Researcher: What surface does this minibinder cover on its target, a DUF7674 family protein from Nocardioides?

Target: MSVRDDSAMMRSSDFVNLVIERVPEAEPKVRENLADNDGELLLHLLMSDLLRLAVSWFDHGMADPLERLLAAVDGGLAEGDDYVKGAVAVSFVDDTGWWESSTQPFIEAWPAGLQAEVDRQRSHRM

Starting binder: MKLEEILEAALEFVEEKEPSVKGNPEAKYKLMDKIKEILKEIGVPENIIDEVMYTVKYYLFYILN

A model of the two together, with the target as the first chain:
Amino acid sequence: MSVRDDSAMMRSSDFVNLVIERVPEAEPKVRENLADNDGELLLHLLMSDLLRLAVSWFDHGMADPLERLLAAVDGGLAEGDDYVKGAVAVSFVDDTGWWESSTQPFIEAWPAGLQAEVDRQRSHRM
Amino acid sequence: MKLEEILEAALEFVEEKEPSVKGNPEAKYKLMDKIKEILKEIGVPENIIDEVMYTVKYYLFYILN
Repeated sequence: MSVRDDSAMMRSSDFVNLVIERVPEAEPKVRENLADNDGELLLHLLMSDLLRLAVSWFDHGMADPLERLLAAVDGGLAEGDDYVKGAVAVSFVDDTGWWESSTQPFIEAWPAGLQAEVDRQRSHRM
Repeated sequence: MKLEEILEAALEFVEEKEPSVKGNPEAKYKLMDKIKEILKEIGVPENIIDEVMYTVKYYLFYILN
């Protein structure tokens, strides 16, 4: 890994700060994660909670917080280090169950970067 | 035991075993099961096990293939 790659990449703490800044509605989930895990941030578990929030907001028509959350997660995929990218790819995108017909309306609302990750994962399963 | 230490050990084990599971999803899931059993045996808290296993999955399926 080159020094330039390391200096440009978002770490898990940077991602969490982005989430709190852009999506203050998600801050209780961050606090819960830290409290449940003795002050240690478990990013995959947090990302799973963020997916559940996103699904809930989609189901209840909460377009504004949903859009802001999806943009933050998309940013994590685009700019994150390997740990952040992995959390988005597995605990958000894969865990959505993009192979199910029932999830397609939700996924259609995703930013282009997240939809591209679905396409990448689909090509691996084929 | 800290998350980073456990992750480093688990990924080192994955790298050692990767040639034997490359291109074989069933073997990768069996390796994941073995790693999970080892973590349980040494007393790693379940939330940390879950976090480690998600990271191992990413490494096996999306990094190493």

Modeller: A mostly helical patch, with the target's Leu42, Leu45, Tyr83 and Val90 among acidic residues. The binder's third helix lies across it. All structures and binding changes here are computed, not measured.

Researcher: True or false: with Y54R, the binder no longer binds as well as the starting design.

Modeller: False; predicted binding is far better. Tyr54 rests against the target's His44, Leu45 and Val90. Arginine keeps His44 and Val90, hydrogen-bonds to target Ser91 and forms a salt bridge with Asp95, so its charge probably suits this acidic edge. This mutant becomes the incumbent, the design subsequent edits build on.

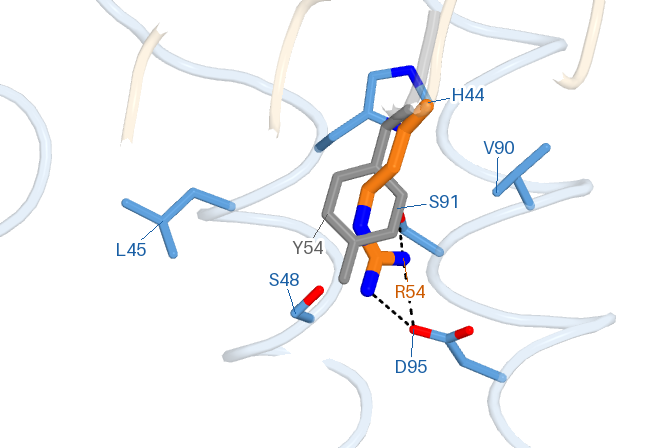
Y54R near target Ser91 and Asp95, with the old side chain gray, the new orange and target residues blue. Throughout, dashed lines are the polar contacts of just the one model drawn; some don't hold up in repeat predictions, and the text doesn't count them.

Researcher: How would binding shift with Y58W and I63K?

Modeller: It is predicted to strengthen. Tryptophan retains the target's Gly86 and Val90, trading Lys85 and Ala89 for Asp82. Lys63 forms a salt bridge with that aspartate, where isoleucine had no lasting contact. Either edit could be responsible, and both carry forward.

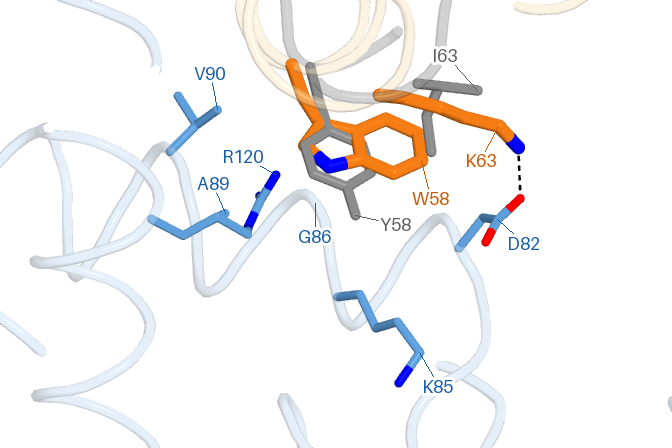
Y58W and I63K near target Asp82, Gly86 and Val90.

Researcher: Suppose L3F goes in. What happens to binding?

Modeller: Predicted binding stays put. In the first helix, phenylalanine settles against the target's Glu40, Leu42 and Tyr83, which leucine only grazes. Binder Glu4 also nears target Glu40, so repulsion might offset the packing. The incumbent stays.

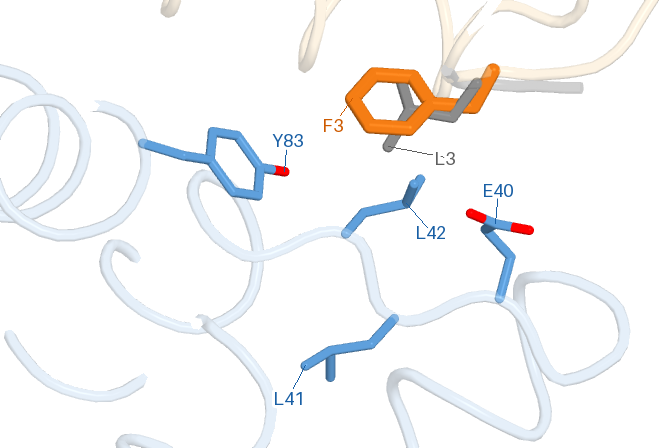
L3F near target Glu40, Leu42 and Tyr83.

Researcher: Rate W58N with Y62S: helps, hurts, or neutral?

Modeller: Hurts badly, by prediction. In the incumbent, both rings lean on target Val90, and Tyr62 hydrogen-bonds to target Asp94. Small polar replacements probably sacrifice that coverage, though the mutant cannot be placed reliably enough to tell.

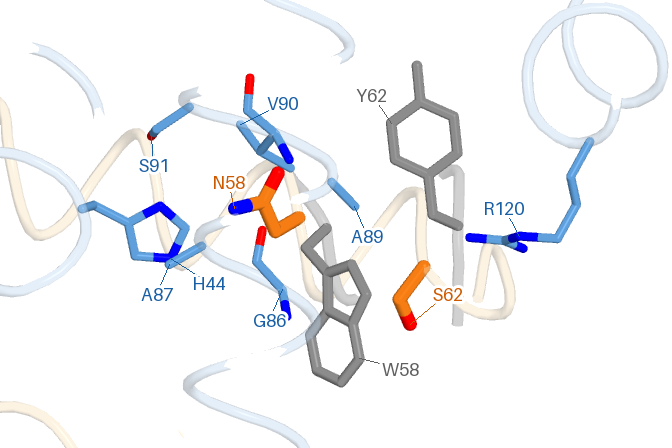
W58N and Y62S overlaid on the earlier pose, near target Gly86 and Val90.

Researcher: Say whether D50I with E51Q hurts or helps.

Modeller: It greatly hurts modelled binding. Position 50 still touches target Leu45. Binder Glu51 hydrogen-bonds to the target's Tyr83 and the backbone of Leu43, His44 and Leu45; glutamine loses the Leu45 bond. A carboxylate probably suits the backbone amides at this helix start better, though neither edit is isolated.

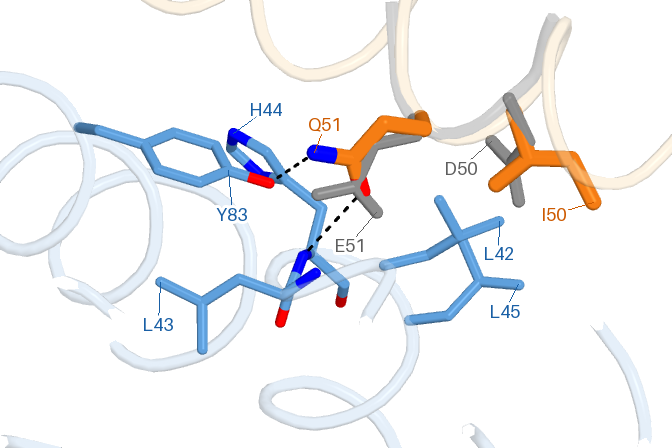
D50I and E51Q near target Leu43, His44 and Leu45.

Researcher: True or false: with I48W and D50Y, binding falls short of the incumbent's.

Modeller: True, it is predicted to bind less well. Trp48 presses on the target's Glu40 and Leu42, which isoleucine hardly reaches. Tyr50 keeps target Leu45, adding His44 and a hydrogen bond to Ser48. These added contacts don't explain the decline.

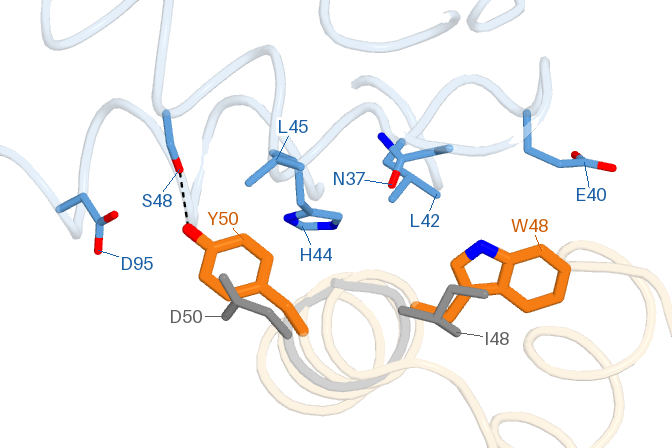
I48W and D50Y near target Leu42, His44 and Ser48.

Researcher: How would binding shift if the binder took on E51K and K63F?

Modeller: It is expected to weaken sharply, and no dependable pose emerges. Lysine cannot accept the hydrogen bonds Glu51 receives from the target's backbone, and phenylalanine cannot form Lys63's salt bridge with target Asp82. Either loss could matter.

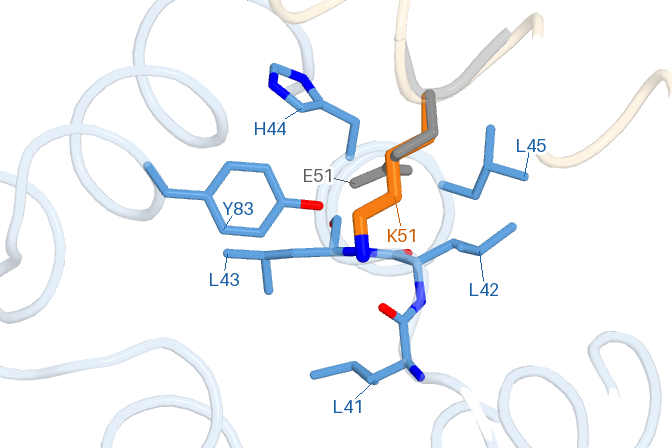
E51K overlaid on the earlier pose, near target Leu43, His44 and Leu45.

Researcher: What happens to binding with Y62Q?

Modeller: It holds level in the prediction. Tyrosine's contacts with the target's Val90, Gln121 and Asp94 disappear, while glutamine hydrogen-bonds to Arg120 and touches Met126. The ring seems dispensable, but the incumbent keeps it.

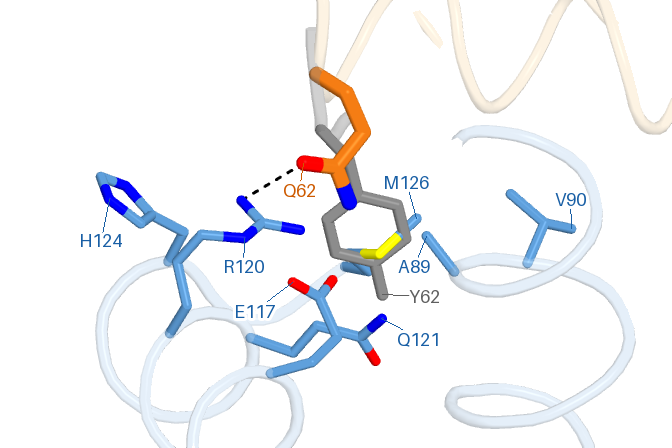
Y62Q near target Val90, Arg120 and Met126.

Researcher: Rate K2N with N47Q: helps, hurts, or neutral?

Modeller: Hurts severely, as modelled. Position 2 stays out of the interface. Binder Asn47 hydrogen-bonds to target Asn37 and touches Leu45, whereas the longer glutamine only skims them. Binder Asp50 loses Leu45 too. That points to position 47, without isolating it.

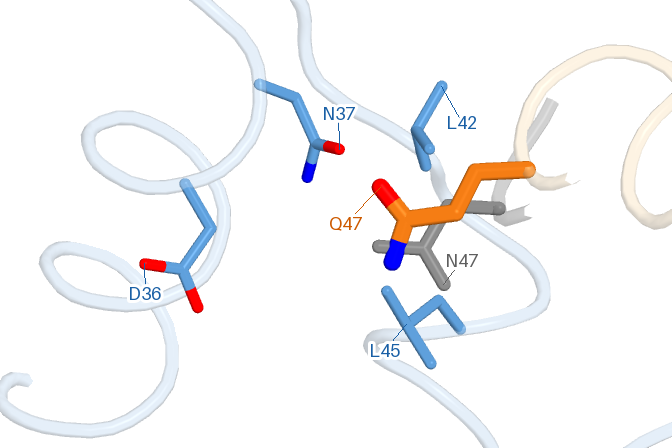
N47Q near target Asn37 and Leu45.

Researcher: Say whether E4I with L7W hurts or helps.

Modeller: It hurts predicted binding. Before and after, these first-helix positions merely brush the target's Glu40 and Tyr83, respectively. Binder Asn47 shifts from target Leu45 to Leu42, but the contacts offer no clear cause.

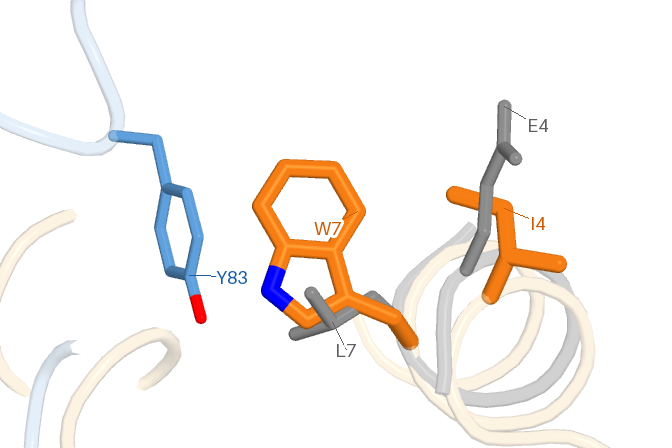
E4I and L7W with target Tyr83.

Researcher: True or false: with L3F and R54Y, the binder no longer matches the incumbent.

Modeller: True; computed binding is far weaker. Phe3 again meets the target's Glu40, Leu42 and Tyr83. Tyr54 touches target His44 and Leu45 but lacks arginine's bonds to Ser91 and Asp95. Since L3F alone is neutral, losing arginine is the likely cause.

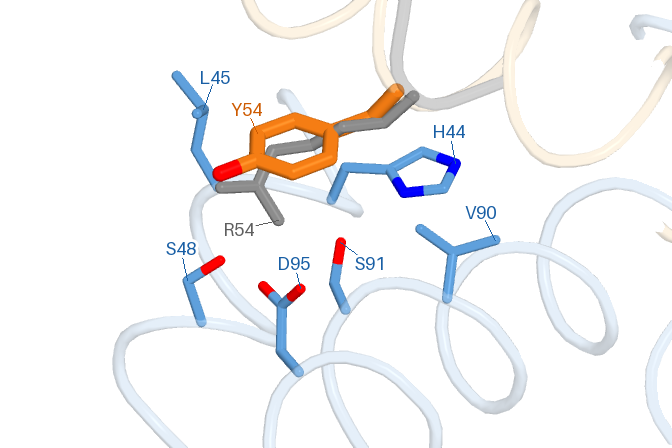
R54Y near target His44, Ser91 and Asp95.

Researcher: How would binding shift with P45K and T55V?

Modeller: It is expected to strengthen. Lys45, in a binder loop, gains a salt bridge to target Asp38 where proline had no regular partner. Val55 exchanges threonine's hydrogen bond to target His44 for packing against His44 and Tyr83. Charge pairing, nonpolar fit or both may contribute. This mutant becomes the incumbent.

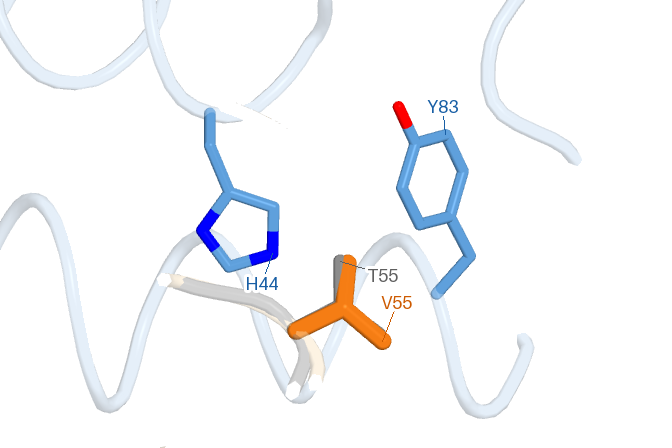
T55V near target His44 and Tyr83.

Researcher: Suppose N47V and E51R go in. What happens?

Modeller: Predicted binding drops steeply, with no trustworthy pose. Valine cannot reproduce Asn47's hydrogen bond to target Asn37, and arginine brings positive charge where Glu51 accepts bonds from the target's backbone. Both are plausible causes.

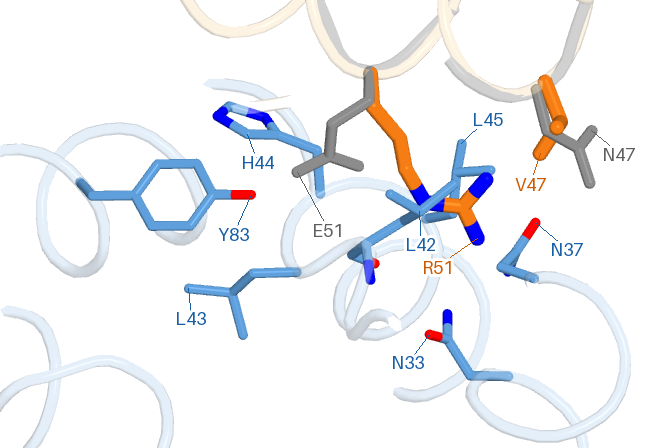
N47V and E51R overlaid on the earlier pose, near target Asn37 and His44.

Researcher: Rate L3F on this incumbent: helps, hurts, or neutral?

Modeller: Neutral, by prediction. Phenylalanine firms up leucine's glancing contacts with target Leu42 and Tyr83, while binder Val55 loses target His44, perhaps an even trade. Leu3 stays.

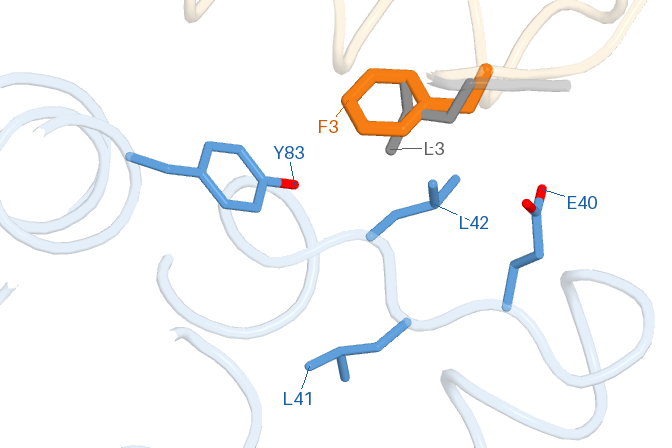
L3F near target Leu42 and Tyr83.

Researcher: Say whether L7A with E37K hurts or helps.

Modeller: Neither, as modelled. These positions, in the first and second helices, have no persistent target contact before or after, which may explain it, although binder Val55 slips off target His44. Neither edit is kept.

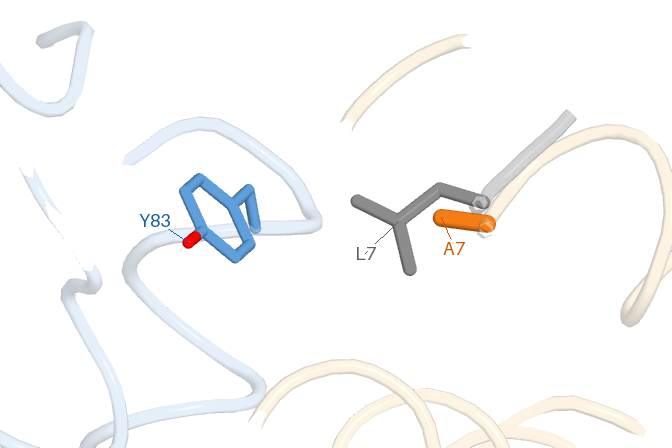
L7A with target Tyr83.

Researcher: True or false: with N65Q, the binder binds less well than the incumbent.

Modeller: False; it is predicted to bind about as well. The binder's terminal residue touches target His44's distant counterpart, His124, either way. Glutamine adds a hydrogen bond there, perhaps worth little where water competes. The incumbent stands.

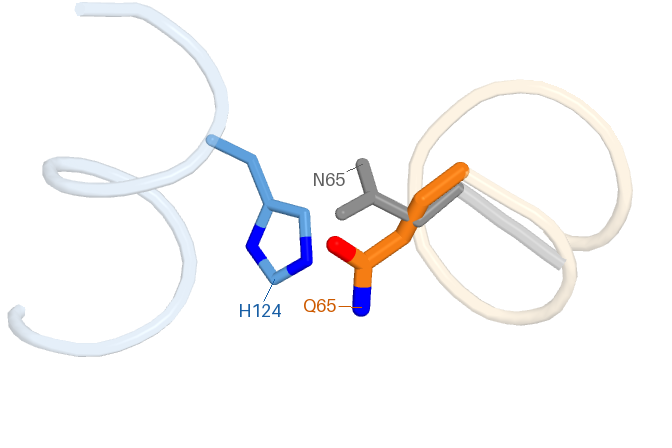
N65Q near target His124.

Researcher: How would binding shift with L3F and A9I?

Modeller: Predicted binding hardly shifts. Phe3 sits more firmly than leucine on target Leu42 and Tyr83, with a backbone hydrogen bond to Glu40, while position 9 remains unengaged. Binder Arg54 and Val55 lose contact with target Leu45 and His44, respectively, possibly cancelling any gain.

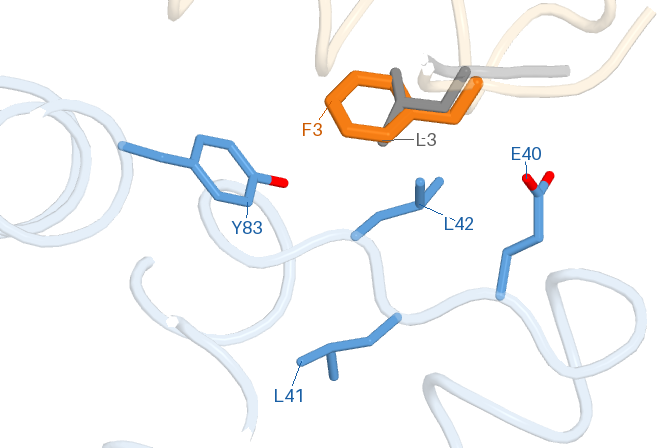
L3F near target Glu40, Leu42 and Tyr83.

Researcher: Which design is best overall?

Modeller: The one carrying P45K, Y54R, T55V, Y58W and I63K. It is predicted to bind far better than the start, with a confidently modelled interface.

Final binder: MKLEEILEAALEFVEEKEPSVKGNPEAKYKLMDKIKEILKEIGVKENIIDEVMRVVKWYLFYKLN

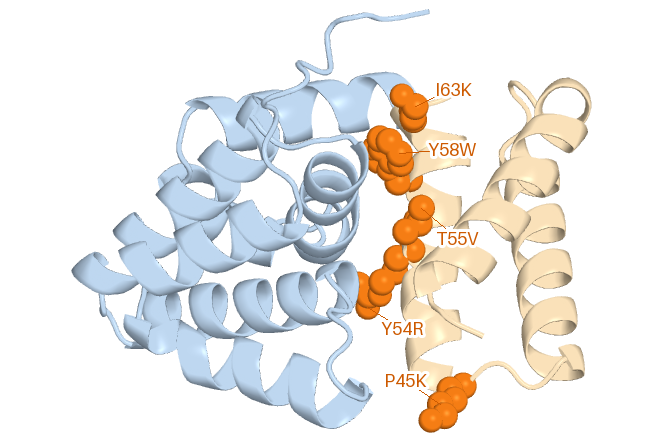
The final complex, with the target pale blue, the binder pale orange and changed side chains as orange spheres.

Researcher: What does this target want from a binder?

Modeller: The predictions favor an interface carried by the third helix, with positive side chains facing the target's aspartates. Binder Arg54, reaching target Ser91 and Asp95, has the clearest support. Lys45 and Lys63 meet target Asp38 and Asp82, while Val55 and Trp58 supply nonpolar packing near target Tyr83 and Val90, though those four are supported only by paired edits.

The predictions also favor keeping the binder's Glu51 carboxylate against the target's backbone and its short Asn47 amide beside target Asn37. Every mutant altering either fares far worse, albeit always with two edits at once. They argue against positive charge at 51, small polar residues at both 58 and 62, and paired bulky aromatics at 48 and 50. Extra contacts from binder positions 3 and 65 bring no clear predicted gain.